# A minibinder against a mycobacterial DUF4873 domain-containing protein

The binder covered a surface built mainly of β-strands, bordered by short loops, on a DUF4873 domain-containing protein from Mycobacteriaceae. The starting design had 91 residues and met this surface largely through its own strands. All structures and binding effects described here came from computation, and none was measured.

Target sequence: MTVDETGVFDGAAELDVAGVRCPVRVRLAGHLNPIDGRYHWQGLAYGTPDELQVGKTAQLWIGNRSAAVRLVEMIPSGQLMLSGVGTPPYDLSYGEASSTEPRDPGHGQR

Starting binder: GRVYRVKKRSENELELIYLPEKPPLLIIIYGYRYGGKPYFYVNVFRYDKNDKYDVRRIARRLQRELNKLSDYKDIDELIKKVEEIIERVLQ

Predicted structure:
């Protein structure tokens, strides 16, 4: 699953908190922080179990990719706010997997 | 639905979180002062299960209004201006 044209990933994921995997739906987006030069990403998780411990770090899985994520807080409507820094567990390219380009950098001329 | 939280992370870095009841959105605005200029990034998420709100249009309008802001001397003044923009856009 890739992001839409506004850069928002929306899809199924799993939160792994201390070895317990919880299926969730997430909506995530990010930006390059110009001060630290790192990618910062954040958003919401839907359908989290009630016993999650806010303030803890978890591993967020989307397919076979994962990244560390902080469980920031539960917003009043009941969703969990997440945040992460660095490479997110989702593909940043917009919906276009036409990158015939970088499968084999040496391919094509020979 | 009003301002939910404002975090001043440094003199050069601000995070504002708005959580209006109508429309039911999470709005996160990041403000950075870098190279003597302010930069803003806007993320808008639906938090209800209803997909009828055009979050892209709201985010683009917020971004355009924020881009008109000049540098600021006082973070509290900036926060007030950002709040006014959000209220106007969501009106």
């Amino acid at each position: 699953m890739t992001v839409d044209e506004t850069g928002v990933f929306d899809g199924a994921a799993e939160l792994d908190v201390a070895g317990v995997r919880c299926p969730v739906r997430v909506r995530l987006a990010g930006h390059l922080n110009p001060i630290d030069g790192r990618y910062h990403w954040q958003g919401l998780a839907y359908g989290t179990p009630d016993e999650l411990q806010v303030g803890k770090t978890a591993q967020l899985w989307i397919g076979n990719r994962s990244a560390a994520v902080r469980l920031v807080e539960m917003i009043p409507s009941g969703q969990l706010m997440l945040s992460g820094v660095g490479t997110p567990p989702y593909d940043l390219s917009y919906g276009e997997a036409s990158s015939t380009e970088p499968r084999d950098p040496g391919h094509g001329q020979r | 639905g009003r301002v939910y939280r404002v975090k001043k992370r440094s003199e050069n870095e601000l995070e504002l979180i708005y959580l209006p009841e109508k429309p039911p959105l999470l709005i996160i605005i990041y403000g950075y002062r870098y190279g003597g200029k302010p930069y803003f990034y806007v993320n808008v998420f639906r938090y209800d299960k209803n997909d009828k709100y055009d979050v892209r249009r709201i985010a683009r309008r917020l971004q355009r209004e924020l881009n008109k802001l000049s540098d600021y001397k006082d973070i509290d003044e900036l926060i007030k201006k950002v709040e006014e923009i959000i209220e106007r856009v969501l009106q």

Each trial mutated the parent, meaning the best design up to that point. Mutations always refer to the binder.

## The edge from H31 to I35

Trial 1 combined N12E and Y32R. Binder N12 only grazed target I35, whereas Y32 hydrogen-bonded to target H31 and lay against H31, N33, P34 and I35. In silico, the pair lowered affinity sharply and was discarded. No reliable binding pose emerged, so new contacts could not be assigned. A charged, flexible arginine may have been a poor substitute for the ring, although N12E could also have contributed.

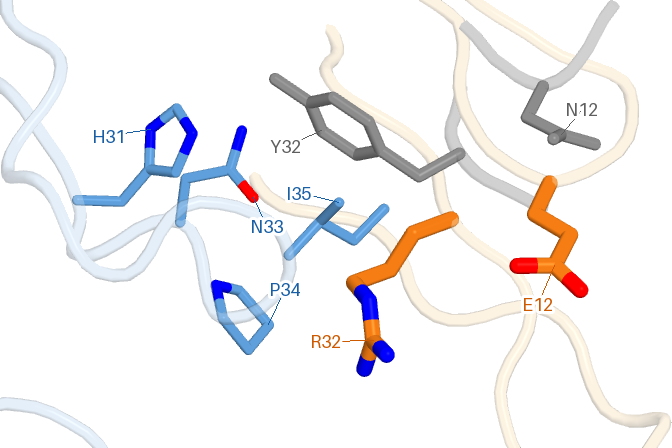
Y32R and N12E near target H31, N33, P34 and I35, with old side chains in gray, new ones in orange and target residues in blue. These views use one predicted model apiece and draw its polar contacts as dashes; a bond that most other predictions lack is treated as absent in the text.

Trial 2 made Y32A alone, removing the same ring from target H31 through I35. Predicted association was disfavored relative to the parent, which was kept. Alanine touched only I35 and could not hydrogen-bond to H31, while binder Y30 shifted from target Q42 to N33. The tyrosine probably mattered because it both covered this edge and offered a polar group.

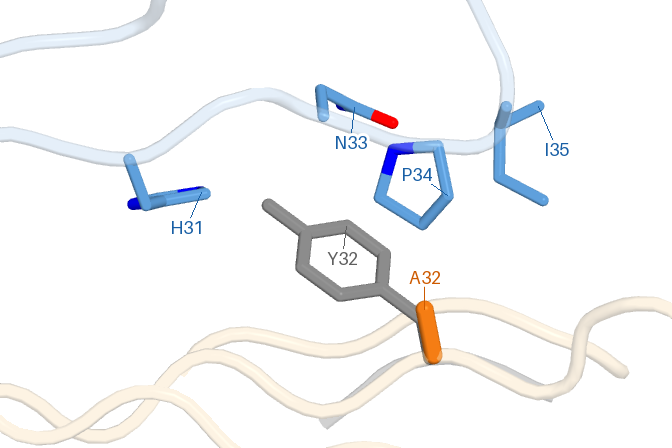
Y32A beside target H31, N33, P34 and I35.

Trial 3 introduced Y41F and K49P. Binder Y41 rested on target H31, and K49, in a loop, had no consistent partner. Computed affinity improved, and both mutations were carried forward. F41 maintained the H31 contact without a hydroxyl, and P49 settled against target R25 and Y46. Proline may have steadied the loop, but the gain could not be assigned to either mutation.

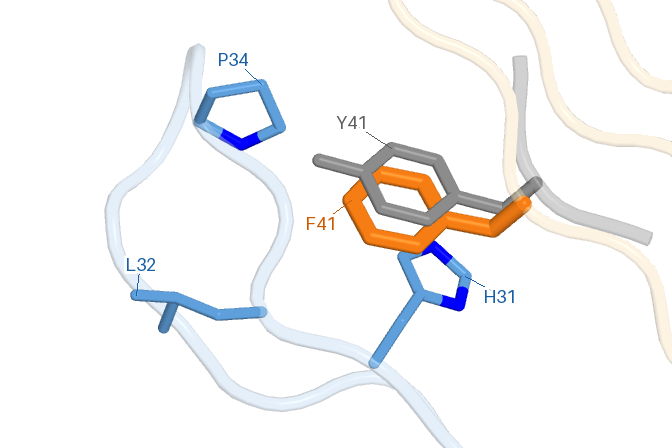
Y41F beside target H31, L32 and P34.

Trial 4 evaluated Y32M and F41M, replacing the ring that spanned target H31 through I35 and a second ring on H31. This binder was predicted to bind far more weakly than the parent and was dropped. M32 reached only P34, while M41 still met H31. The pose shifted, separating binder Y30 from target Q42 and binder Y34 from P34. Flexible methionines apparently could not hold the arrangement that the flat rings had supported.

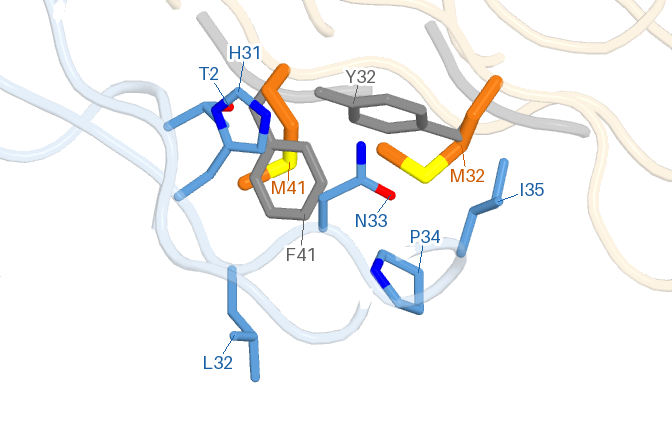
Y32M and F41M near target H31, L32, N33, P34 and I35.

## The strands around R27 and Q42

Trial 5 concerned R46P. Binder R46, on the fourth strand, formed a backbone hydrogen bond to target Y46 and placed its positive charge near target R27. The mutation tended to improve modelled binding and entered the parent. Proline preserved the hydrogen bond and nestled against R27; elsewhere, binder E13 and L19 gained contact with target I35 and I75, respectively. Relief of charge repulsion was a likely reason, perhaps helped by a stiffer backbone.

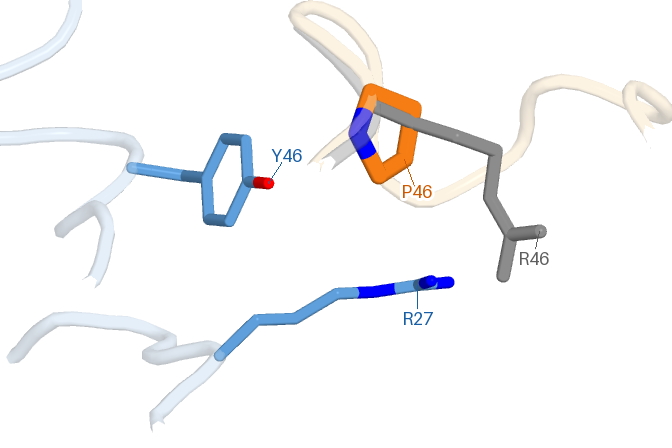
R46P beside target R27 and Y46.

Trial 6 paired F45I with P49Q. Binder F45 covered target R27, L28, A29, Q42, G43 and L44, while P49 touched R25 and Y46 and made a backbone hydrogen bond to R27. Predicted binding was on par with that of the parent, which was retained. I45 reached only R27 and L28, and Q49 only Y46. New contacts from binder Y4 to target E73 and P76 may have offset these losses.

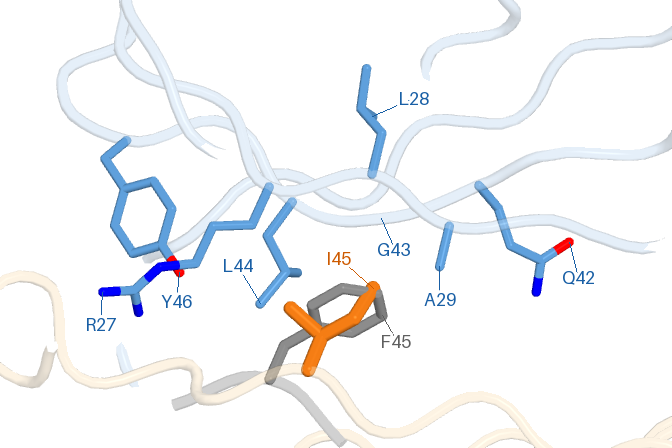
F45I over target R27, L28, A29, Q42, G43 and L44.

Trial 7 combined E13D, Y30M and F45M. Binder E13 lay against target I35, Y30 touched H31 and hydrogen-bonded to Q42, and F45 covered the patch described above. In silico, the combination lowered affinity and was set aside. The shorter D13 only brushed N33 and I35, M30 lost Q42, and M45 kept R27, L28, G43 and L44. Because an isoleucine with less coverage had been tolerated at position 45, the other two mutations were the likelier causes.

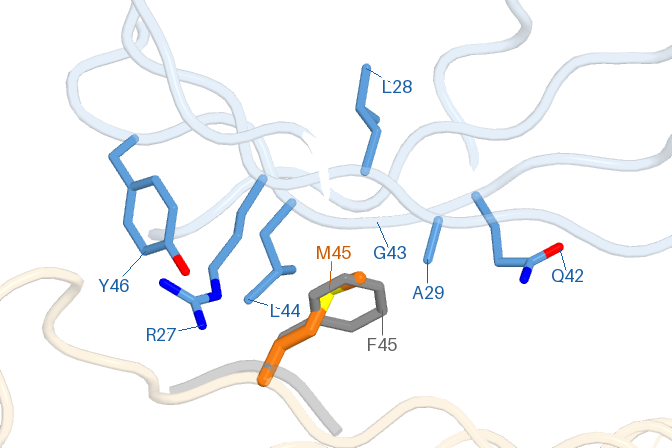
F45M over target R27, L28, A29, Q42, G43 and L44.

Trial 8 made L26F and F41H. Binder L26 sat on target L44 and M81, and F41 on H31. Computed association matched that of the parent, and neither mutation was adopted. F26 additionally reached target I75, but binder L19 and Y47 lost their contacts there, suggesting that packing was merely redistributed. H41 remained on H31, consistent with this site accepting different aromatic rings.

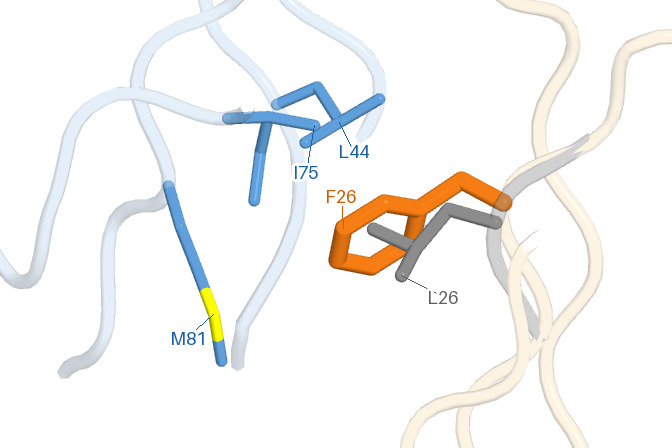
L26F beside target L44, I75 and M81.

Trial 9 introduced Y30N and D48P. Binder Y30 lay against target H31 and Q42, hydrogen-bonding to the latter, while D48 scarcely reached target Y46. Predicted affinity worsened, and the parent stood. N30 retained the H31 contact and the hydrogen bond but no longer packed against Q42. P48 made only marginal contacts, and neighboring P49 and N50 lost their interactions with target R25 and R27. The smaller side chain at 30, a loop distorted by consecutive prolines, or both could have been responsible.

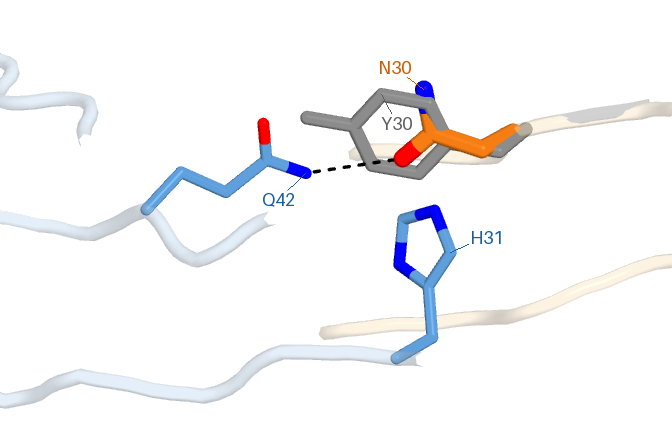
Y30N beside target H31 and Q42.

## The patch around L44, I75 and M81

Trial 10 evaluated L19F and P49K. Binder L19 touched target I75, and P49 met R25, R27 and Y46. This binder was expected to bind about as strongly as the parent and was not pursued. F19 moved to target P76, while binder L26 exchanged M81 for I75. K49 reproduced the proline's contacts, including the backbone hydrogen bond to R27, so those interactions did not appear to require proline in this background.

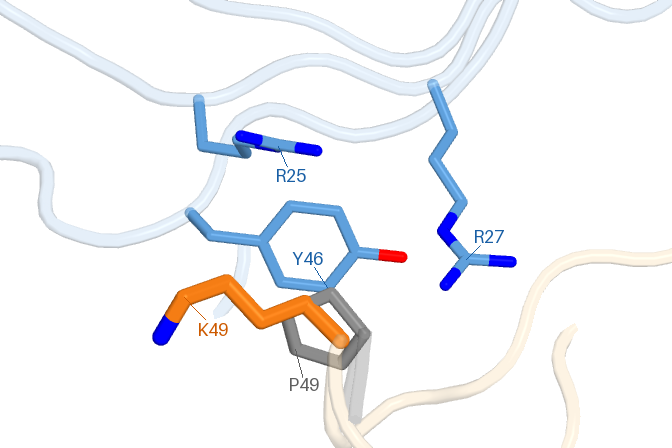
P49K beside target R25, R27 and Y46.

Trial 11 concerned K7Q, L19I and F41L. Binder K7 formed a salt bridge with target E73, L19 touched I75, and F41 rested on H31. Together the mutations tended to worsen modelled binding, and they were rejected. Q7 had no lasting partner, I19 shifted to P76, and L41 stayed on H31. Binder E13, L26 and Y34 also lost packing contacts. Removal of the salt bridge or of the ring at 41 was a plausible cause, though neither was tested alone.

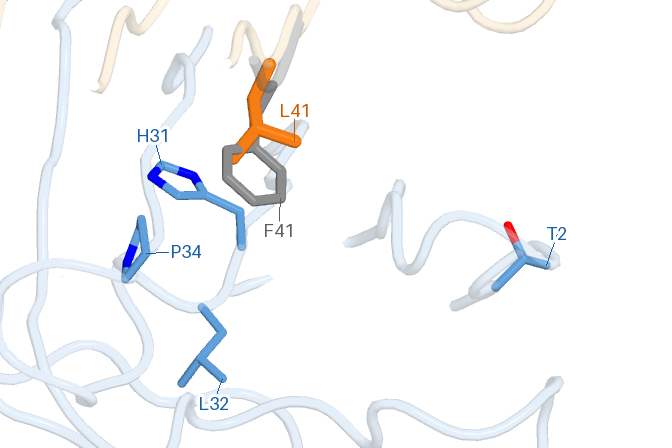
F41L near target H31, L32 and P34.

Trial 12 combined L26V, I28M and N43D. Binder L26 sat on target L44 and M81, I28 only skimmed Q42, and N43 lightly touched A29 and Q42. Predicted binding was better than that of the parent, and all three mutations were carried forward. V26 kept L44, while the longer M28 extended across G43, L44 and M81. D43 contacted A29 and hydrogen-bonded to Q42, as binder Y30 gave up its own bond to that residue. The smaller valine may have made room for methionine to fill the nonpolar patch, but individual contributions were unresolved.

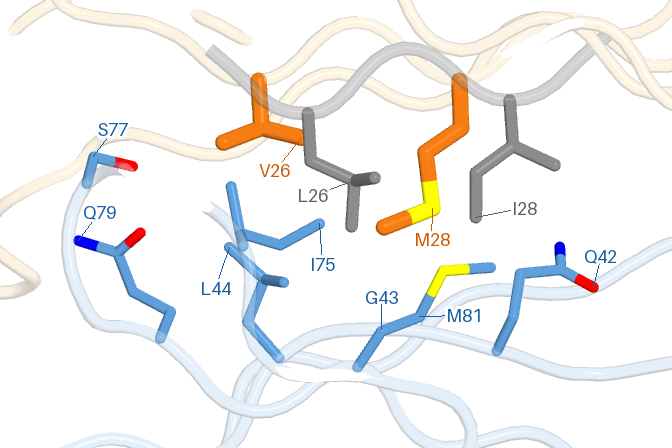
L26V and I28M near target Q42, G43, L44, I75 and M81.

## The N-terminal segment and the rim near E73

Trial 13 made R56K in the binder's helix, where arginine lay against target D4 and E5 and formed salt bridges with them. In silico, the mutation left affinity about the same and was not kept. Lysine lost the bridges despite its positive charge and touched target V8 instead. The bridges may have contributed little, as is common for charge pairs exposed to water.

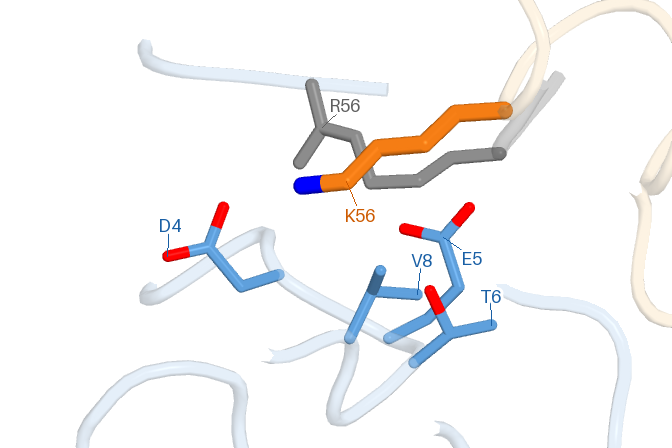
R56K near target D4, E5, T6 and V8.

Trial 14 reversed the charge of the same partner of target D4 and E5 with R56E. Predicted association was comparable to that of the parent, which remained in place. Glutamate made only a glancing contact with target T6. Tolerance of an acid beside this acidic segment supported the inference that charge at position 56 mattered little.

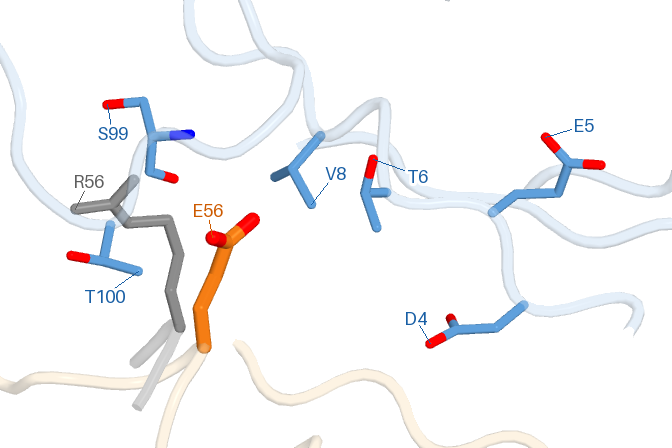
R56E near target D4, E5, T6 and V8.

Trial 15 introduced D48Y and R57K. Binder D48 was at the fringe of target Y46, and R57 had no regular target contact. Computed affinity was maintained, and the parent was unchanged. Y48 engaged Y46 no more closely, K57 found no partner, and binder R56 lost its interactions with target D4. Both mutated positions probably lay too far out for the new side chains to help.

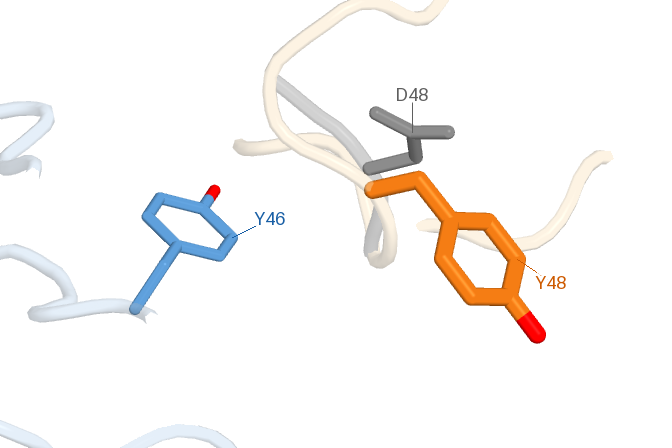
D48Y near target Y46.

Trial 16 evaluated Y4L and R64G. Binder Y4 lay against target E73 and P76, while R64, in the helix, made no persistent contact. This binder was predicted to bind about as well as the parent and did not replace it. L4 kept both partners and added I75, whereas G64 remained out of contact. Small gains and losses elsewhere may have balanced, and a ring seemed dispensable at position 4.

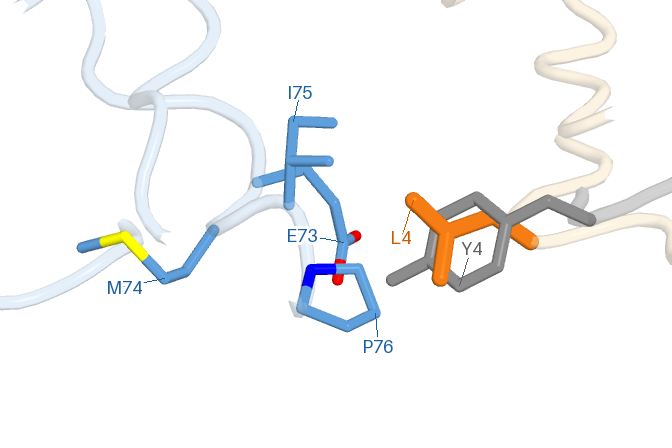
Y4L beside target E73, M74, I75 and P76.

## The resulting design and the target's preferences

The best design was that of trial 12, carrying L26V, I28M, Y41F, N43D, R46P and K49P. Its predicted binding was far better than that of the starting design, and its interface was modelled with confidence.

Final binder: GRVYRVKKRSENELELIYLPEKPPLVIMIYGYRYGGKPYFFVDVFPYDPNDKYDVRRIARRLQRELNKLSDYKDIDELIKKVEEIIERVLQ

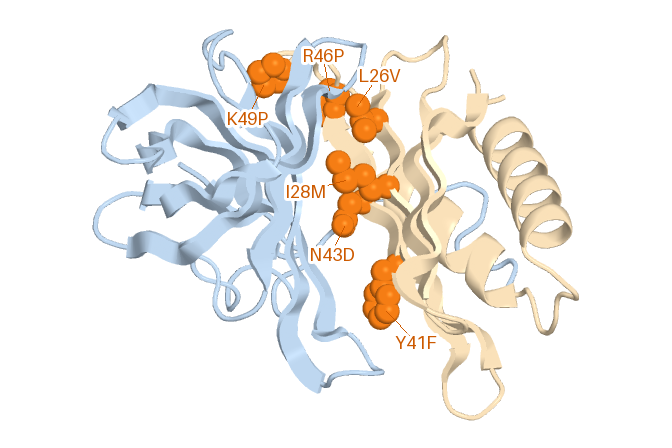
The final complex, with the target in pale blue, the binder in pale orange and side chains differing from the start as orange spheres.

The predictions favored an interface carried by the binder's third and fourth strands. The clearest preferences, each supported by a single mutation, were tyrosine over alanine at position 32, against target H31 through I35, and proline over arginine at 46, beside target R27. Combined mutations also pointed to tyrosine at 30 and an aromatic ring at 41, both against target H31. In the center, they favored nonpolar V26 and M28 over the target's L44 and M81 patch, together with D43 hydrogen-bonding to target Q42.

Binder position 45 accepted phenylalanine or isoleucine, and positions 4, 49 and 56 also tolerated changes. The predictions argued against removing the ring at 32 or placing an arginine at 46 next to target R27. Less certainly, they disfavored nonaromatic residues at 30 and 41, proline at 48, and loss of the lysine at 7 near target E73.